# Side-chain replacements in a minibinder for Piscirickettsia DjlA

The target was the DnaJ-like protein DjlA from Piscirickettsia, possibly just one domain of it.

Target sequence: MFTPQALPLEQLIHQLRPLLLKQLEWRQLTLQALCMSCYLSERGRKHRIARFRYLSERLGYSQAEISAVETAFATSAEHRCRHKRHKSTVKTELGWAYRQLELLPGATMQEIKVAYRRLMSRYHPDKLVARGLGPIEIAQSTQKAQRIQQAYRQLLSS

Starting binder: MYDYLDSLLERLARFNDRLARLFLSLIEWILESGDDGDSGARRKFIKAIRKAFRRYERRRRRRN

Predicted starting complex, target first:
């Protein structure tokens, strides 16, 4: 018997889902706490992550929300273990934002501000025009600057 | 990590006790993942959550 408690799980989901819709502020904290339980130890982590994903989808979270939380906790657990693993393949909104600023998840607010200033200085259109770059390069840098600004605002509001 | 859970449970109990109970049940389900090996970390985590929830209930009752 693979899932002897399936009936209690379905009841939990049906009861919790509408409460999460009413408690928007609580909604993000719930997802973070569920994901955190996956990272208590390495043994069995893959199975706990699979359960977390299943629960979160059933509770109505978007794939972007789920991926953002997974990336944040994966990086935090790795830092604690100091293993230097290659795992930045997970696409998340917060992971995306840290990547645009060339930072690891968990960077301090000061590190975020420093990276933002450095990257904006590099990609600001006014500085590229002064260096004589062509229209295609300026357009590409302008789009990069816009993504950097979007990432910065996202990390500040999180 | 357990300090974060205490803060979350404090917020949950302030808004909705039923929500807090349902949340704890989902955490227990995730931790029961069918792993044969019993984990001391799992028991410690569940115990810490239950302890934080009981502490929360006592504080809330005193406020009322």
């Amino acid at each position: 018997m693979f899932t002897p408690q399936a009936l209690p799980l379905e009841q939990l989901i049906h009861q919790l889902r509408p409460l999460l819709l009413k408690q928007l502020e609580w909604r993000q904290l719930t997802l973070q706490a569920l994901c955190m339980s996956c990272y208590l130890s390495e043994r069995g982590r893959k199975h706990r992550i699979a359960r977390f994903r299943y629960l979160s989808e059933r509770l109505g979270y978007s794939q972007a929300e789920i991926s953002a939380v997974e990336t944040a906790f994966a990086t935090s657990a790795e830092h604690r273990c100091r293993h230097k693993r290659h795992k930045s393949t997970v696409k998340t909104e917060l992971g995306w934002a840290y990547r645009q600023l060339e930072l690891l998840p968990g960077a301090t607010m000061q590190e975020i501000k420093v990276a933002y200033r450095r990257l904006m200085s590099r990609y600001h259109p006014d500085k590229l025009v002064a260096r004589g770059l062509g229209p295609i390069e300026i357009a590409q840098s302008t789009q990069k600057a816009q993504r950097i600004q979007q990432a910065y605002r996202q990390l500040l509001s999180s | 990590m357990y300090d974060y859970l205490d803060s979350l449970l404090e917020r949950l109990a302030r808004f909705n006790d039923r929500l807090a109970r349902l949340f704890l049940s989902l955490i227990e389900w995730i931790l029961e993942s069918g792993d044969d090996g019993d984990s001391g970390a799992r028991r410690k985590f569940i115990k810490a959550i239950r302890k934080a929830f009981r502490r929360y209930e006592r504080r809330r009752r005193r406020r009322n």

Every structure and binding effect described here was predicted by computation, not measured.

## Positions across the three binder helices

The first variant changed binder Arg11 to Ala in helix 1. The starting design, the initial baseline, had no reliable placement on the target, so the arginine's partners were unknown. Predicted affinity stayed about level, and the placement remained uncertain.

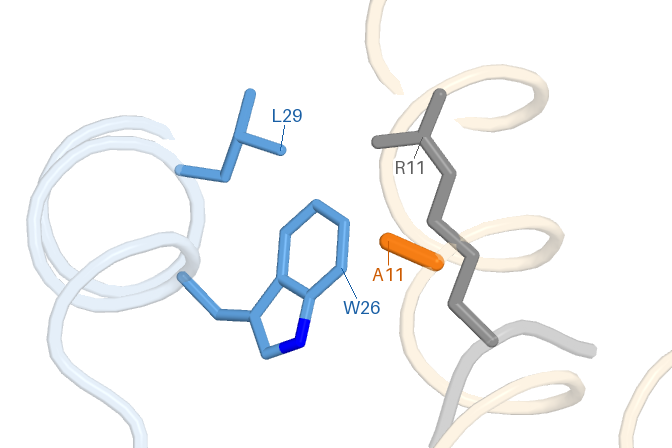
Arg11 to Ala near target Trp26 and Leu29, with the old side chain gray, the new one orange and target residues blue. Each close-up shows one of several predicted models, with close polar atoms joined by dashes; only those that persist from model to model count as bonds in the text.

Binder Phe45, in helix 3 and likewise without assignable partners, became Leu. This was predicted to be tolerated, but no clear binding mode emerged.

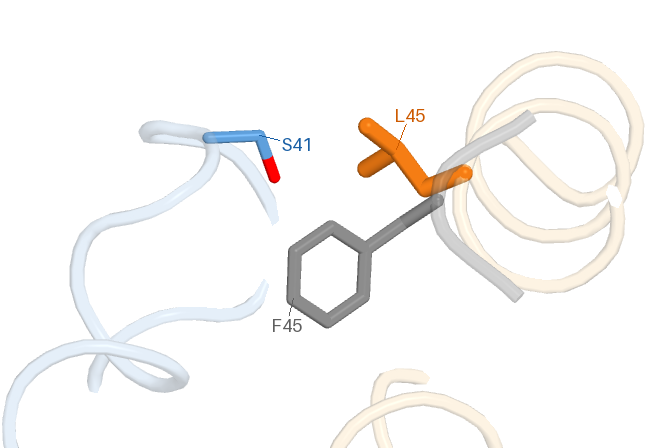
Phe45 to Leu near target Ser41, with the old binder superimposed on the new pose.

Next came Leu26 to Ala and Trp29 to Leu, both in binder helix 2 and both with unknown contacts. The modelled interaction hardly changed. Docking was still unresolved, and the starting design remained the baseline.

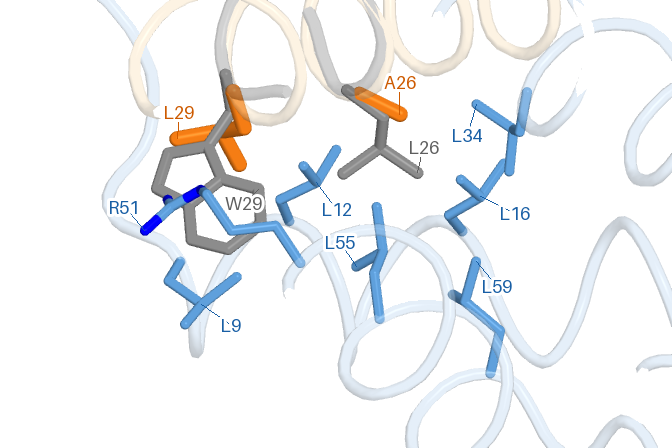
Leu26 to Ala and Trp29 to Leu among target residues including Leu9, Leu12, Leu34 and Leu55.

Leu26 to Ala was then paired with Tyr4 to Arg in helix 1, another position with no known partners. The pair was predicted to boost binding and became the baseline. The binder now had a defined placement, with Ala26 grazing target Leu12, Leu16, Leu34 and Leu55, while Arg4 made no consistent contact. A small residue may have let helix 2 settle against those leucines, although neither replacement was tested alone.

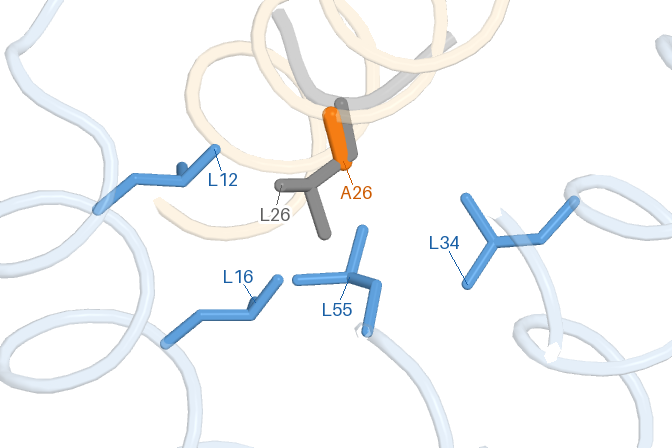
Leu26 to Ala by target Leu12, Leu16, Leu34 and Leu55, with the old binder superimposed on the new pose.

## Around the edges of the interface

In binder helix 2, Arg21 to Lys was combined with Ser25 to Glu. The arginine had brushed target Met1 and Phe2, and the serine had rested against target Leu12. Predicted affinity was essentially unchanged, so neither was kept. Lys21 had no regular partner, while Glu25 retained the Leu12 contact and hydrogen-bonded to the backbone of target Leu7. Such an exposed bond may gain little over bonding to water.

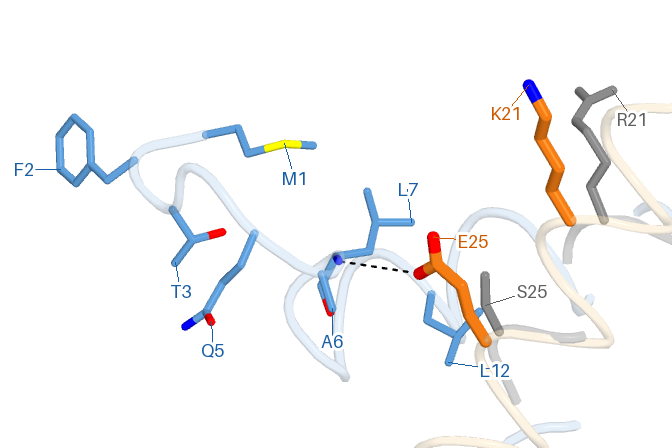
Arg21 to Lys and Ser25 to Glu near target Met1, Phe2, Leu7 and Leu12.

Binder Phe15, in helix 1, lay against target Gln23 and Trp26. Changing it to Gln was predicted to be tolerated, and the baseline stood. Glutamine still packed against Trp26, suggesting that this contact did not require an aromatic ring.

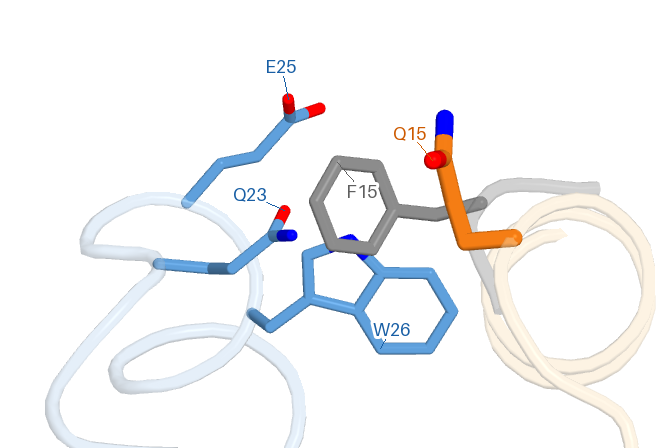
Phe15 to Gln beside target Gln23, Glu25 and Trp26.

Arg42 to His altered a binder helix 3 residue with no persistent target contact. The modelled interaction stayed about as strong, and the replacement was set aside. Histidine found no partner either, and contacts elsewhere were both gained and lost.

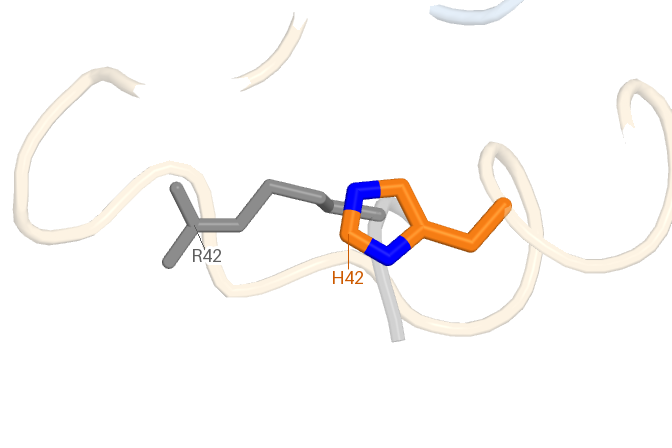
Arg42 to His, with no target residue close enough to draw.

The binder's N-terminal Met1, which leaned on target Met36, was changed to Gln. Predicted affinity barely moved, and methionine stayed. Gln1 only skimmed target Met36, Tyr39, Leu40 and Arg80, so the original packing probably contributed little at this stage.

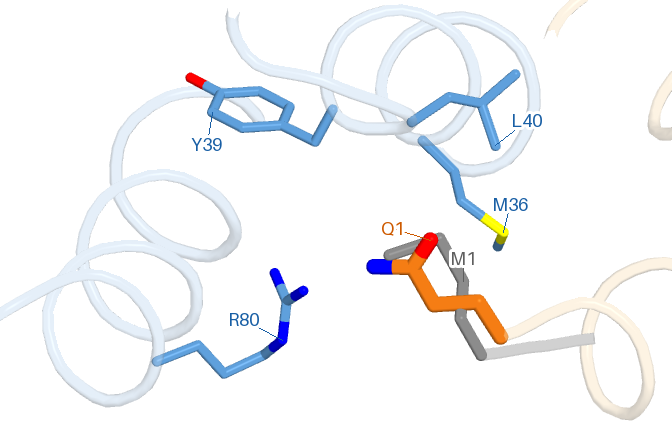
Met1 to Gln near target Met36, Tyr39, Leu40 and Arg80.

## Helix 2 and the surface facing it

One variant joined Trp29 to Glu in binder helix 2 with Phe53 to Met in helix 3. Trp29 had packed against target Leu9, Arg51, Tyr54 and Leu55 and made a backbone hydrogen bond to Arg51, whereas Phe53 had no regular target contact. The pair was predicted to be severely damaging, and the binder lost its defined placement. Swapping a broad ring for a charge among hydrophobic neighbors was the likelier cause, though Phe53 might have supported the binder's fold.

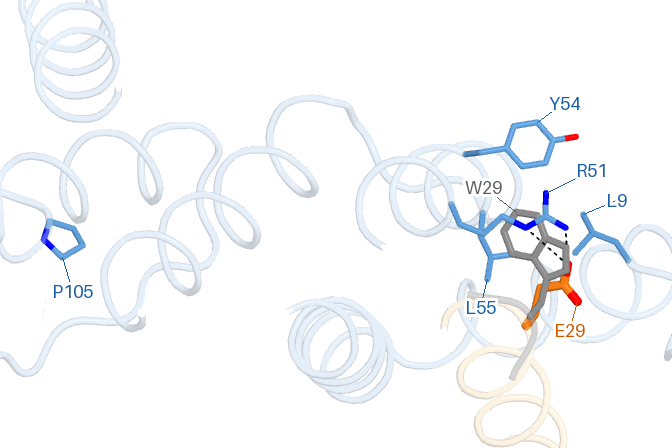
Trp29 to Glu by target Leu9, Arg51, Tyr54, Leu55 and Pro105.

Binder Ile30 nestled among target Leu34, Arg48, Arg51, Phe52 and Leu55. With Ile30 to Gln, the modelled interaction got weaker and docking became uncertain. A polar amide was probably a poor match for this largely nonpolar pocket.

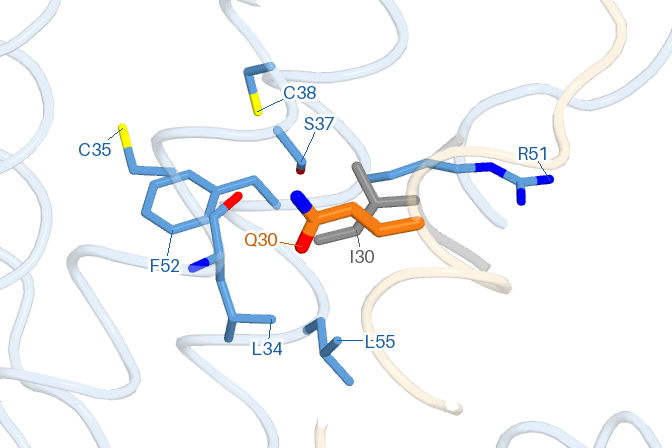
Ile30 to Gln near target Leu34, Arg51, Phe52 and Leu55, with the variant superimposed on the earlier pose.

Leu24 to Asp and Ala26 to Val were tested together. Binder Leu24 had no consistent target contact, and Ala26 lightly touched target Leu12, Leu16, Leu34 and Leu55. Predicted affinity decreased sharply, and no reliable placement remained. Aspartate may have destabilized the binder, or valine may have crowded the leucines; the variant could not separate these effects.

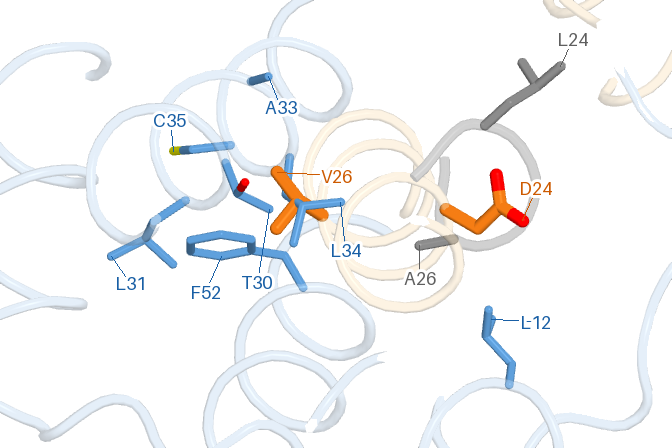
Leu24 to Asp and Ala26 to Val near target Leu12, Ala33, Leu34 and Phe52, with the variant superimposed on the earlier pose.

Binder Phe23, which packed against target Thr30, Ala33 and Leu34, became Leu. This was predicted to be advantageous and gave a new baseline. Leucine kept all three partners. Binder Met1, Arg4 and Leu5 gained packing with target Leu40, Met36 and Ser37, respectively, while binder Phe45 left Ser37. The smaller side chain may have allowed helix 1 to seat more closely.

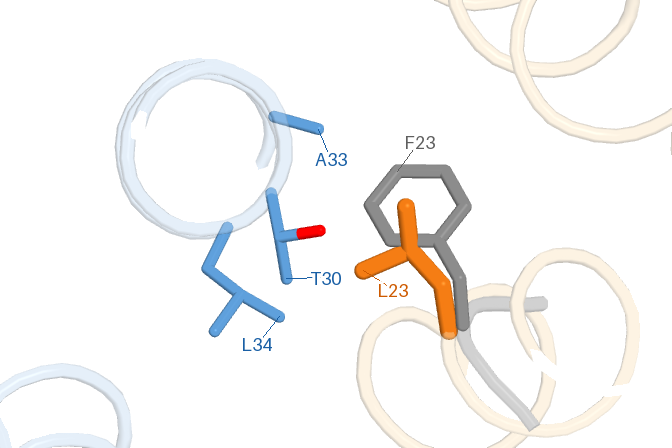
Phe23 to Leu against target Thr30, Ala33 and Leu34.

Binder Ile30, still against target Leu34, Arg48, Arg51 and Phe52, was next changed to Ser. The replacement was predicted to diminish binding. Serine scarcely reached the pocket walls, and binder Leu5 and Ile27 lost their packing with target Ser37. Together with the glutamine result, this suggested a need for nonpolar bulk.

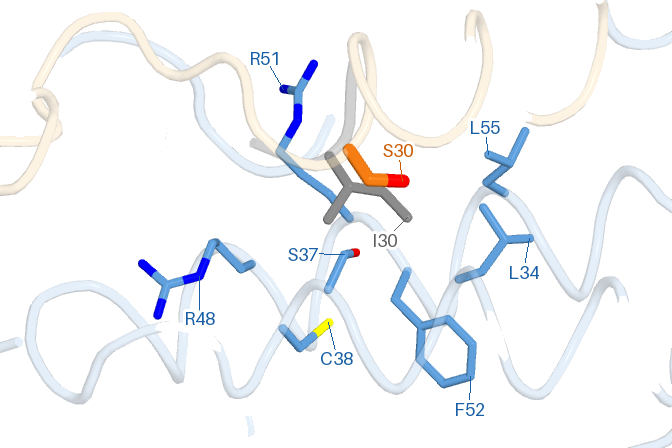
Ile30 to Ser among target residues including Leu34, Arg48, Arg51 and Phe52.

## Helix 1 and the target helix opposite

Phe15 to Gln was tried again on the Leu23 baseline, where the phenylalanine rested on target Trp26. The modelled interaction got stronger, and Gln15 was carried forward. It both packed against Trp26 and hydrogen-bonded to it, while binder Met1 gained target Phe73 and binder Ser33 gained target Gly106. The earlier, neutral attempt had lacked this hydrogen bond, so the benefit probably depended on how the binder was seated.

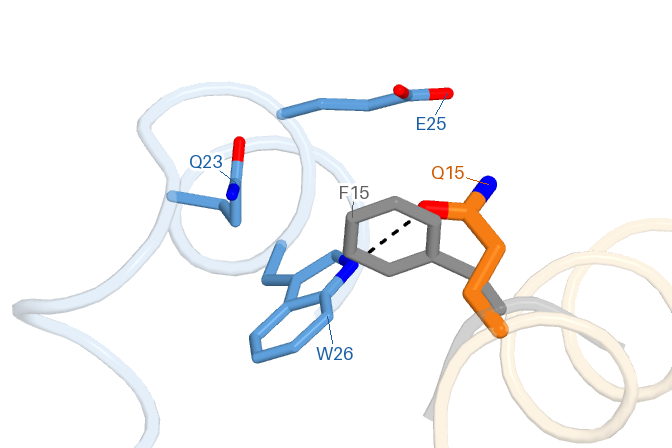
Phe15 to Gln on the Leu23 baseline, beside target Gln23, Glu25 and Trp26.

Leu12 to Lys in binder helix 1 came with Ile27 to Val in helix 2. The leucine had contacted target Trp26 and Leu29, and the isoleucine target Ser37. Predicted affinity decreased. Lys12 kept both partners and added a salt bridge to target Glu25, but Val27 only grazed target Ala33, Leu34 and Ser37. Binder Leu8 also lost target Ala33 and Met36. Looser packing may have outweighed the new charge pair, with either replacement potentially responsible.

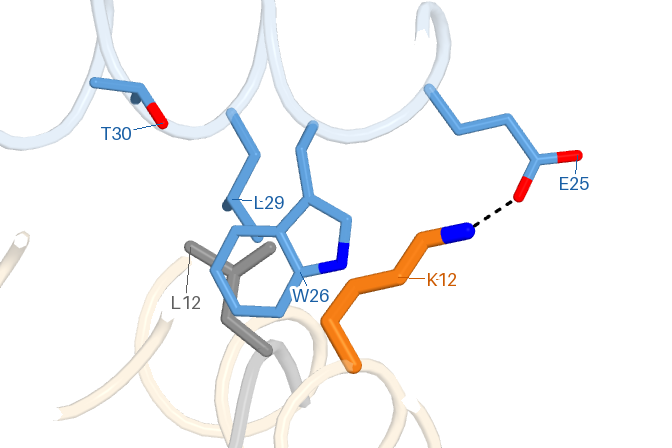
Leu12 to Lys near target Glu25, Trp26, Leu29 and Thr30.

Binder Leu5 spanned target Ala33, Met36 and Leu40. Replacing it with Ile was predicted to be damaging. Only the Met36 contact survived, and binder Met1 lost target Phe73. Isoleucine branches closer to the backbone, which probably spoiled the fit despite its similar size and hydrophobicity.

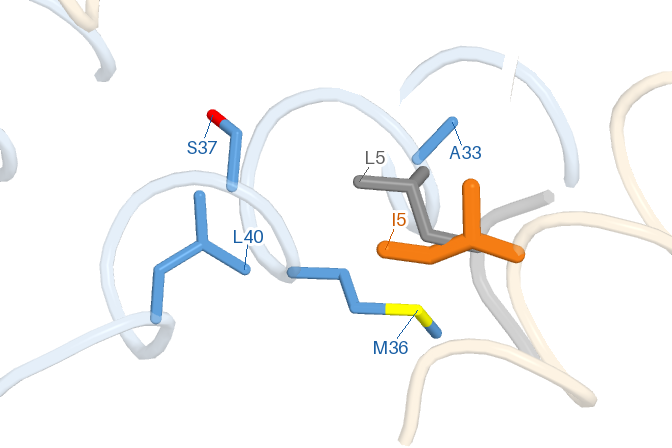
Leu5 to Ile beside target Ala33, Met36, Ser37 and Leu40.

## Helix 3 and neighboring helix 2

Arg42 to His was revisited on the Gln15 baseline, where the binder's arginine still had no steady partner. Predicted affinity increased, and this variant became the baseline. His42 hydrogen-bonded to target Ser41, and binder Met1 gained target Tyr39, although binder Phe45 lost target Leu40. The intervening replacements may have brought Ser41 within reach, since histidine had made no such bond in the neutral attempt.

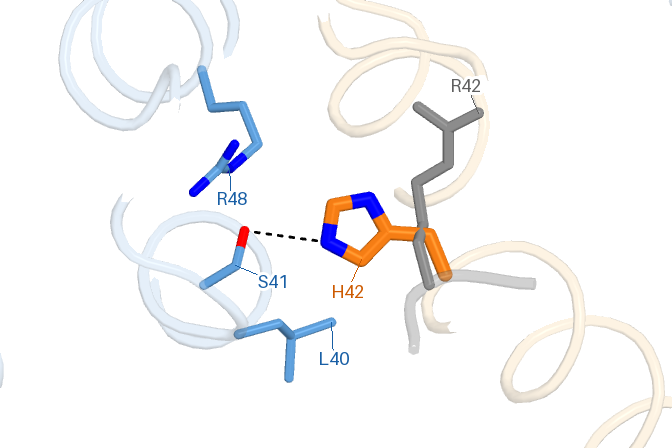
Arg42 to His near target Leu40, Ser41 and Arg48.

Binder Glu32, at the end of helix 2, lightly touched target Arg51. Glu32 to Pro was predicted to diminish binding. Proline made no lasting contact, and the following loop lost both the backbone hydrogen bond from Gly34 to target Gly106 and the salt bridge from Asp36 to target Arg48. Its rigid ring probably distorted the turn out of the helix.

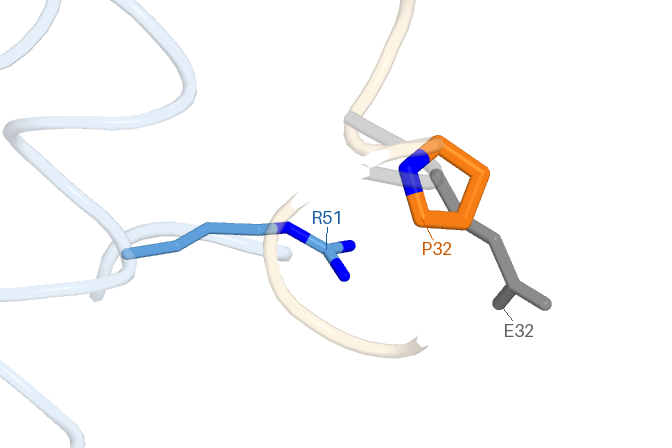
Glu32 to Pro near target Arg51.

Binder Leu24, in helix 2 and without a consistent target partner, was changed to Val. The modelled interaction got much weaker. Valine had no target partner either, and the salt bridge from binder Asp36 to target Arg48 disappeared. The contacts hardly explained so large a drop. Leu24 may support the binder's own fold, which would also fit the variant containing Asp24.

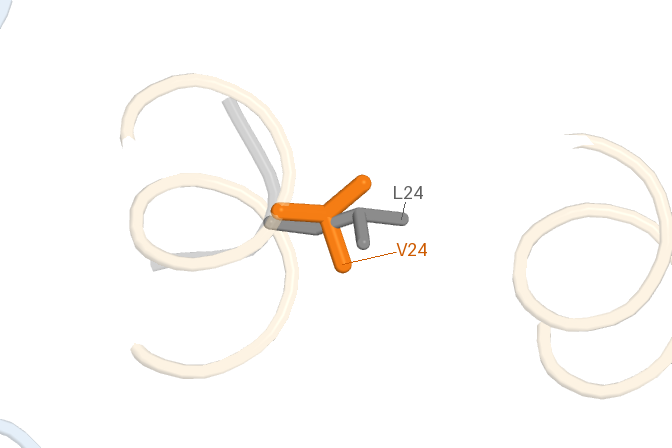
Leu24 to Val, with no target residue close enough to draw.

## The whole interface

The best design carried Tyr4 to Arg, Phe15 to Gln, Phe23 to Leu, Leu26 to Ala and Arg42 to His. Its placement was well defined, and its predicted binding was far stronger than that of the starting design.

Final binder: MYDRLDSLLERLARQNDRLARLLLSAIEWILESGDDGDSGAHRKFIKAIRKAFRRYERRRRRRN

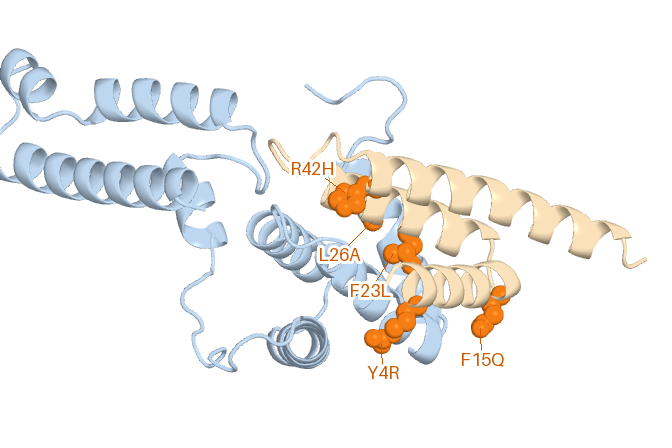
The final complex, with the target pale blue, the binder pale orange and side chains differing from the start as orange spheres.

The predictions favored a hydrophobic center on binder helix 2: Trp29 against target Leu9, Arg51, Tyr54 and Leu55, Ile30 against target Leu34 and Phe52, and leucine rather than phenylalanine at position 23. A small Ala26 accompanied these, though its contribution was never isolated. On helix 1, binder Leu5, Leu8 and Leu12 covered the target helix from Trp26 to Met36, with leucine preferred over isoleucine at position 5.

Around that center, the models favored polar side chains that could reach a partner: binder Gln15 to target Trp26, His42 to target Ser41 and Asp36 to target Arg48. Gln15 and His42 helped only after other replacements were in place.

The predictions argued against polar residues at binder position 30, proline at 32 and valine in place of Leu24, even though that leucine made no steady target contact. Charges at positions 12, 24 and 29 were also suspect, but each was tested only alongside another replacement.